# Side-chain swaps in a minibinder against a Burkholderiales RND transporter

The target is an RND transporter from Burkholderiales, or possibly one domain of it.

Target sequence: MNFARPLARQLAGLMLGLGVAVAAAAQPVDGEVMRIDQEAGKITLKHGEIKNLDIPAMQMAFRVADPNWLKTLQVHDKVRFSADKVGGQFTITAIEVRK

Starting binder: SLMAIMLVLELLKIMYEAKKKYMKSGDEDALEKYLSLYRESVEVIIAARIKEEDFRRIAREVAGGDEELFKIAMRTYDKAMELAQ

Co-folded model of the target and the binder:
């Protein structure tokens, strides 16, 4: 009865896979909405440093992963967001209003 | 050294022009140039062990009344010191 050995290897591989996926999540960044372009699916943020992309604090335009997020945002909203390069484009992958 | 400080400040002036071009027109090549020169400037500051007092004084003189250029310079210096720890 050697079922425990194959199962243990499968569980170890799964834990490593989950750990890597979680560690890949971008660090949240504070910003302020400066411009919204609903038609282009883009938003311009004045933001703090984005360490996972080596971007200093600046004002920059991003594509959004879900254009529906733009419907709930307004210019001058304070936000907390995550960004990554998706398909060669700087893309917001999570965003929420703060204060 | 003075040579390293003057190199970094020349890079920062080119960075600032690239940033202004990006802000005016959305030119993505200008954005990538700005980011590339930022990284290069950080590396030079670290490698040359540039002291904050020396860099700040000369950056103030080069920027003159241009507060945005001075802010770019000091943010770049601060990042270099963060990475050098």
């Amino acid at each position: 009865m050697n079922f425990a050995r194959p199962l243990a290897r499968q569980l170890a591989g799964l834990m490593l896979g989950l750990g890597v996926a979680v560690a890949a999540a971008a660090q949240p960044v504070d910003g302020e909405v400066m411009r919204i372009d609903q038609e282009a699916g883009k938003i311009t943020l004045k933001h703090g440093e984005i360490k996972n992309l080596d971007i200093p604090a600046m004002q920059m335009a991003f594509r959004v992963a879900d254009p529906n997020w733009l419907k709930t945002l307004q210019v001058h909203d304070k936000v907390r967001f995550s960004a990554d390069k998706v398909g060669g484009q700087f893309t917001i992958t999570a965003i929420e209003v703060r204060k | 050294s003075l040579m390293a400080i003057m190199l970094v400040l020349e890079l920062l002036k080119i960075m600032y022009e690239a940033k202004k071009k990006y802000m005016k027109s959305g030119d993505e090549d200008a954005l990538e140039k700005y980011l590339s020169l930022y990284r290069e400037s950080v590396e030079v500051i670290i490698a040359a062990r540039i002291k904050e007092e020396d860099f700040r004084r000369i950056a103030r003189e080069v920027a003159g009344g241009d507060e945005e250029l001075f802010k770019i310079a000091m943010r770049t210096y601060d990042k270099a010191m963060e990475l050098a720890q």

All the structures and changes in binding described here are predicted by computation, and none has been measured.

Mutant 1. With the starting binder as the baseline, L31→W/R75→W is predicted to destabilize the complex severely. Binder L31, on helix 2, ordinarily nestles against the target's hydrophobic M58, M60 and F90, while R75, on helix 4, hydrogen-bonds to the backbone of target A57. The mutant cannot be placed reliably on the target. Tryptophan may be too bulky for the leucine's site, although either swap could be responsible.

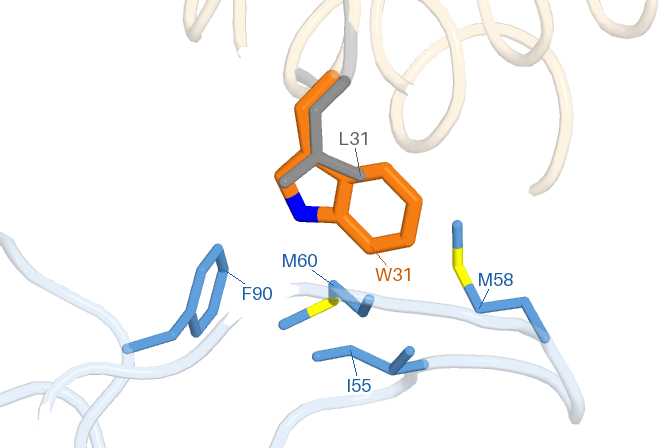
L31→W overlaid on the baseline pose near target I55, M58, M60 and F90, with the old side chain gray, the new one orange and target residues blue. The close-ups each come from a single predicted structure, whose polar contacts are dashed; a bond that most other predictions lack is treated as absent in the text.

Mutant 2. E32→L/L35→R, both on helix 2, makes predicted binding much weaker. Binder position 32 trades a salt bridge with target K85 for contact with target F90. Position 35 gives up its packing against target I55 and F90, and the arginine hydrogen-bonds to the backbone of target L53. Binder R39 loses its own bond to that backbone and pairs with target D54. The new polar contacts probably make a poor substitute for a leucine covering nonpolar surface.

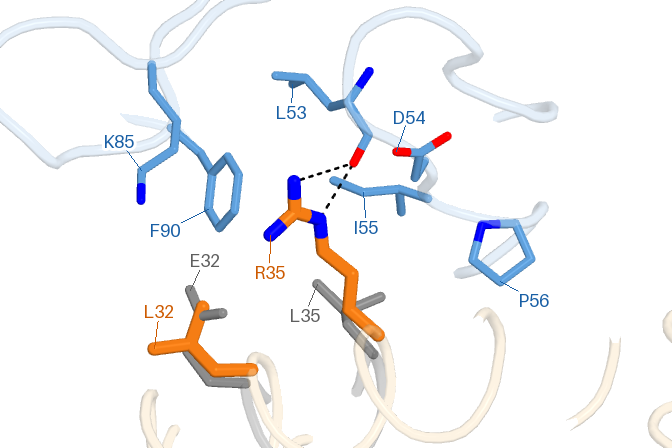
E32→L/L35→R beside target L53, D54, I55, P56, K85 and F90.

Mutant 3. For Y22→H/L35→A, predicted binding is far weaker. In the baseline, Y22 on helix 1 lays its ring against target M58 and M60 and hydrogen-bonds to the backbone of target A61. No dependable binding mode emerges for the mutant. Both replacements are smaller, so histidine may fall short of that backbone while alanine leaves target I55 and F90 uncovered.

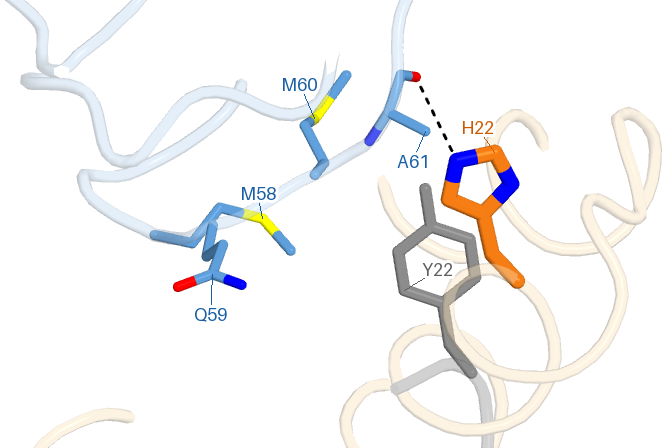
Y22→H with target M58, Q59, M60 and A61.

Mutant 4. Y22→M/E32→D is predicted to destabilize the complex greatly, and the binder's placement becomes uncertain. Methionine is hydrophobic but lacks the tyrosine's ring and hydrogen-bonding hydroxyl. Aspartate keeps the glutamate's charge but has less reach toward target K85. Preserving a side chain's general character evidently falls short for at least one of these swaps.

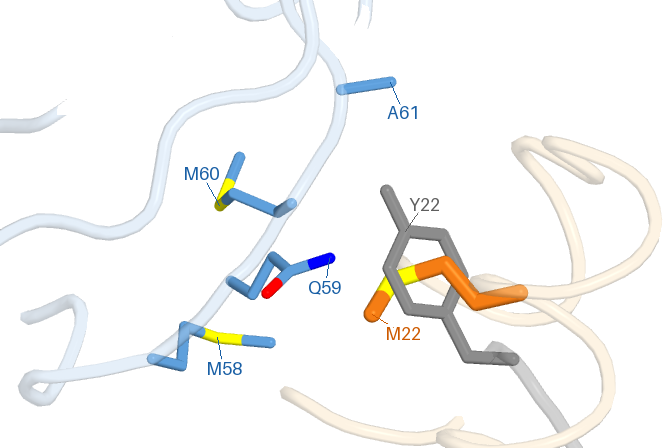
Y22→M facing the target stretch from M58 to A61.

Mutant 5. R39→N/K79→R gives weaker predicted binding. Binder R39, on helix 2, rests against target D54 and hydrogen-bonds to the backbone of target L53; the shorter asparagine bonds to the D54 backbone instead. On helix 4, the new R79 retains the lysine's salt bridge with target E49 and packs against it, but also approaches the positively charged target K51. That repulsion may contribute, as may the loss of binder R75's bond to target A57.

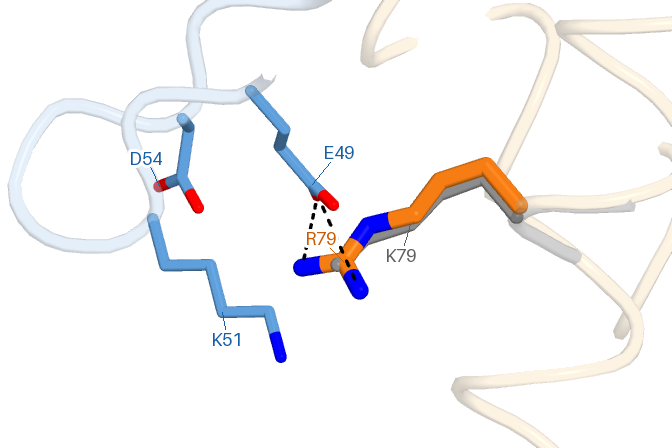
K79→R near target E49, K51 and D54.

Mutant 6. With L31→E/Y38→I, the complex is predicted to be far less stable. Binder Y38, on helix 2, normally leans on target P56, a favorable pairing of aromatic ring and proline that isoleucine cannot reproduce. Glutamate at 31 would bring a charge to the target's methionines, where shedding water is costly. These explanations rest on the baseline contacts, since the mutant has no trustworthy docked arrangement.

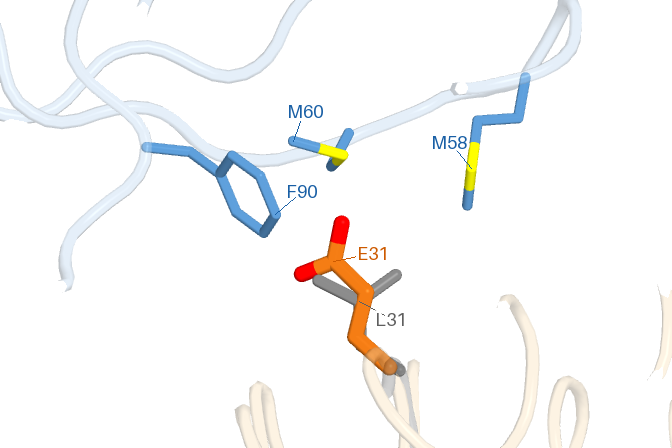
L31→E superimposed on the baseline pose, with target M58, M60 and F90.

Mutant 7. E32→W/K79→N sharply weakens predicted binding. The swaps remove the charges that let binder E32 pair with target K85 and binder K79 with target E49, and the modelled binder finds no clear position. Lost electrostatic attraction is a plausible cause, but so is the bulk of tryptophan, and neither salt bridge is shown to be essential by itself.

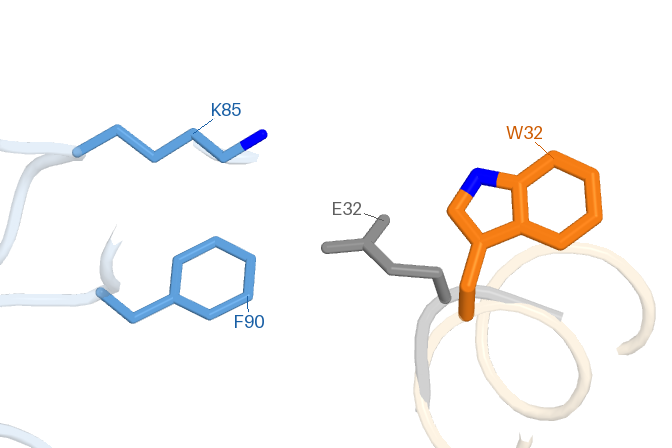
E32→W next to target K85 and F90.

Mutant 8. L31→R/R39→F is predicted to destabilize the complex strongly, leaving its geometry unresolved. Phenylalanine at 39 has no side-chain donor for the backbone of target L53, and arginine at 31 would carry a charge onto target M58, M60 and F90. Together with mutant 6, this suggests that the patch accepts neither sign of charge, though each mutant has a second swap.

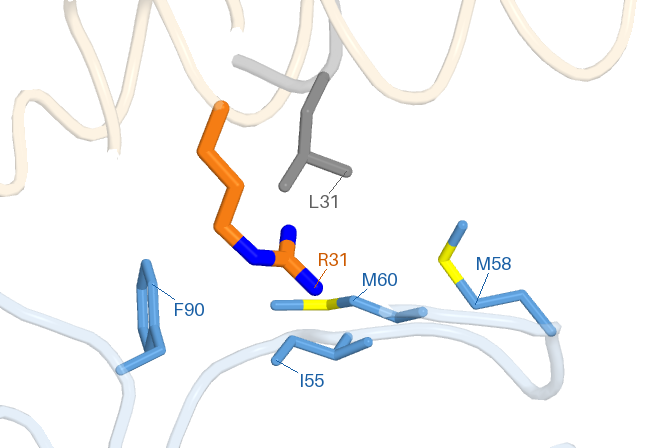
L31→R among target I55, M58, M60 and F90.

Mutant 9. R75→M/E82→H, both on helix 4, is predicted to stabilize the complex. Binder position 75 exchanges its hydrogen bond to the backbone of target A57 for packing against target P56. Binder E82 had a salt bridge with target K51 but lay near the like-charged target E49, whereas histidine makes no lasting contact. The gain could come from nonpolar contact with the proline, relief of repulsion, or both. The pair is carried forward in the new baseline.

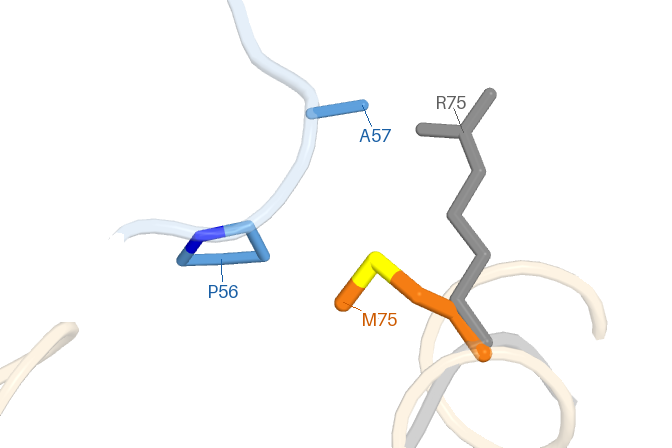
R75→M alongside target P56 and A57.

Mutant 10. Predicted binding becomes much weaker with Y38→N/K79→A. Asparagine offers target P56 a small polar group in place of a broad ring, and alanine cannot form a salt bridge with target E49. Either loss could matter, and the modelled complex is too uncertain to separate them.

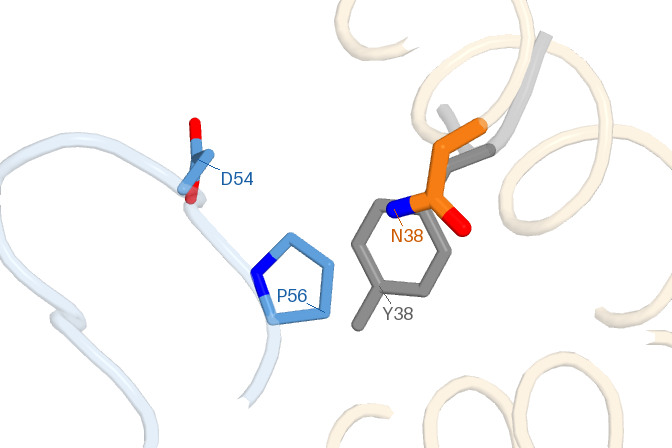
Y38→N with target D54 and P56.

Mutant 11. L35→M/M75→Q is predicted to destabilize the complex substantially. Methionine at 35 still meets target I55 but misses F90, while glutamine at 75 leaves target P56 and only grazes A57. Binder R39 also loses its backbone bond to target L53 and its packing on D54. Hydrophobicity alone may be insufficient at 35, where leucine's branched shape could matter, but the polar swap at 75 may share the blame.

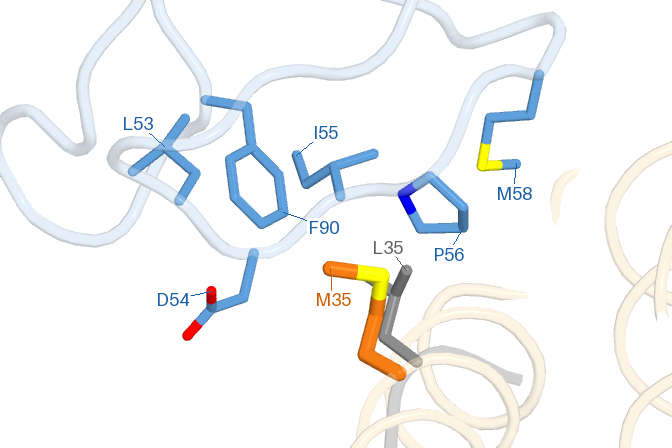
L35→M amid target L53, D54, I55, P56, M58 and F90.

Mutant 12. M15→G/E53→D makes predicted binding stronger. These binder positions, on helices 1 and 3 respectively, have no persistent contact with the target before or after. Elsewhere, binder L35 gains packing against target P56, binder R39 bonds to the backbone of target D54, and binder K79 settles against target E49. A small adjustment of the helices might be involved, but the contacts do not explain how the swaps act. Both join the baseline.

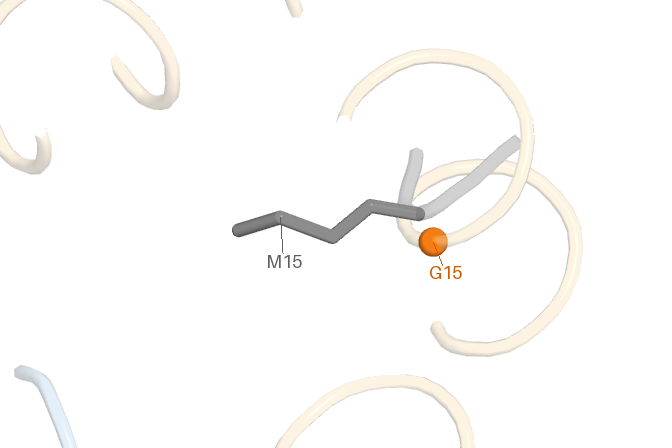
M15→G, with no target residue near enough to be drawn.

Mutant 13. L35→A/K79→R leaves predicted binding far weaker. Where binder L35 packed against target I55, P56 and F90, alanine only brushes L53, D54 and I55. Binder R79 keeps the bridge to target E49 but again sits close to target K51, and binder R39 loses its backbone hydrogen bonds. New contacts from binder K19 to target M58 and from binder Y38 to target E49 and D54 do not compensate. A gap at 35 is a likely cost, perhaps compounded by repulsion at 79.

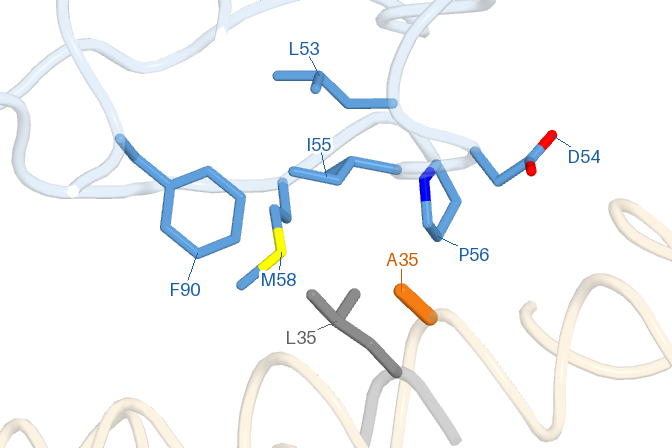
L35→A opposite target L53, D54, I55, P56, M58 and F90.

Mutant 14. L31→V/E32→V is predicted to destabilize the complex by a wide margin. Valine at 31 scarcely reaches target M58 and M60 and loses F90. Binder E32, which in this baseline touches target F90 as well as pairing with K85, gives way to a valine with no stable partner. Binder Y22, Y34 and L35 also lose contact with target M58, P56 and F90, respectively. Although binder K19 reaches target M58 and binder E28 pairs with target K42, the shorter side chains appear to loosen the hydrophobic center.

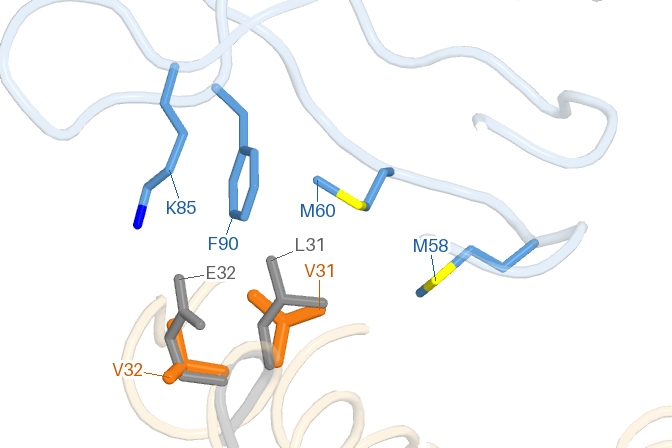
L31→V/E32→V near target M58, M60, K85 and F90.

Mutant 15. With E32→T/Y38→W, predicted binding is essentially unchanged. Threonine gives up the contacts with target K85 and F90, and binder L35 also slips off F90. Tryptophan stays against target P56 and extends to D54. Either the salt bridge is dispensable or the larger ring offsets its loss, so the earlier setbacks involving position 32 may owe much to their partner swaps. Neither swap is kept.

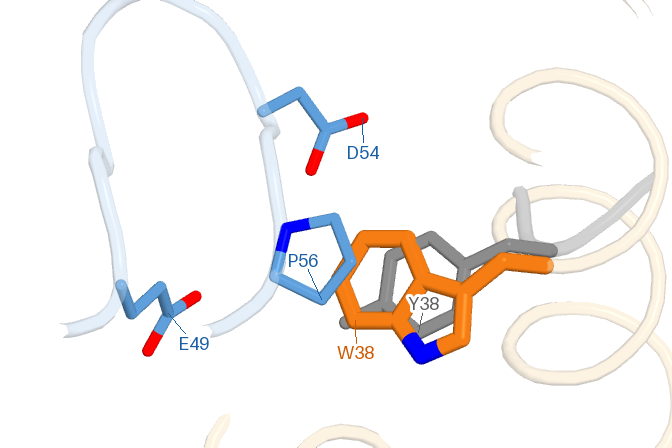
Y38→W beside target E49, D54 and P56.

Mutant 16. K19→L/Y38→Q results in much weaker predicted binding, with no convincing placement of the binder. K19, on helix 1, has no steady target partner in the baseline, so suspicion falls on removing the ring that covers target P56. This fits the mutants carrying isoleucine, asparagine and tryptophan at 38, though an effect of leucine at 19 cannot be excluded.

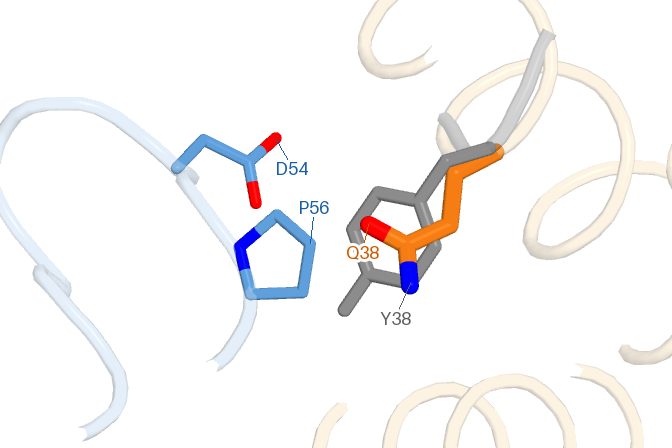
Y38→Q laid onto the baseline pose, with target D54 and P56.

Mutant 17. L31→T/L35→W is predicted to destabilize the complex drastically. Threonine is shorter and more polar than the leucine facing target M58, M60 and F90, while tryptophan may crowd the space beside target I55 and P56. The mutant's orientation is too uncertain to confirm either idea, and the baseline stands.

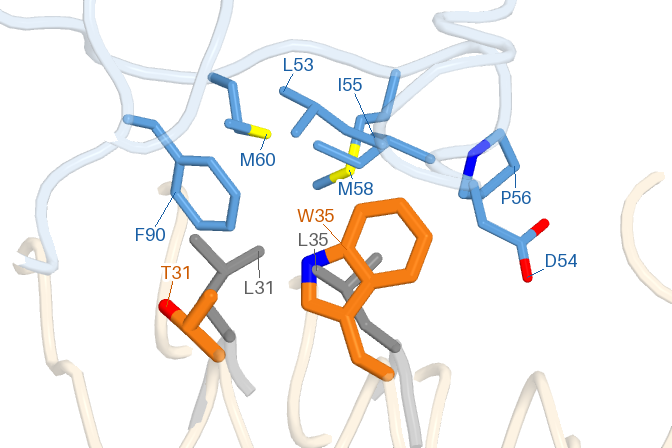
L31→T/L35→W overlaid on the baseline pose, with target residues including I55, P56, M58, M60 and F90.

The best design overall is mutant 12, which carries M15→G/E53→D/R75→M/E82→H. It has a confidently modelled interface and far stronger predicted binding than the starting binder.

Final binder: SLMAIMLVLELLKIGYEAKKKYMKSGDEDALEKYLSLYRESVEVIIAARIKEDDFRRIAREVAGGDEELFKIAMMTYDKAMHLAQ

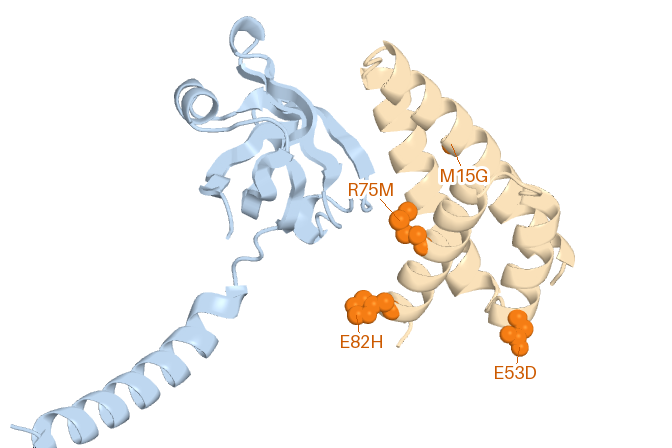
The whole final complex, with the target pale blue, the binder pale orange and side chains that differ from the start as orange spheres.

The predictions favor a binder that closely covers the target's nonpolar I55, P56, M58, M60 and F90. Leucines at binder positions 31 and 35 appear central: every mutant replacing either fares much worse, though always alongside another swap. Around them, the favored binder has Y22 to combine packing with a backbone hydrogen bond to target A61, and an aromatic ring at 38, tyrosine or possibly tryptophan, against target P56. Binder M75 also meets that proline. Binder Y34 lies against target P56 and M58, and binder M23 against target Q59, but neither is varied here.

Among the polar contacts, the predictions favor binder R39 against target L53 and D54, and binder K79 paired with target E49. The bridge from binder E32 to target K85 looks more negotiable. They argue against charged, polar, smaller or bulkier side chains at binder positions 31 and 35, against losing the tyrosine at 22 or the ring at 38, and, more tentatively, against placing like charges beside target E49 or K51.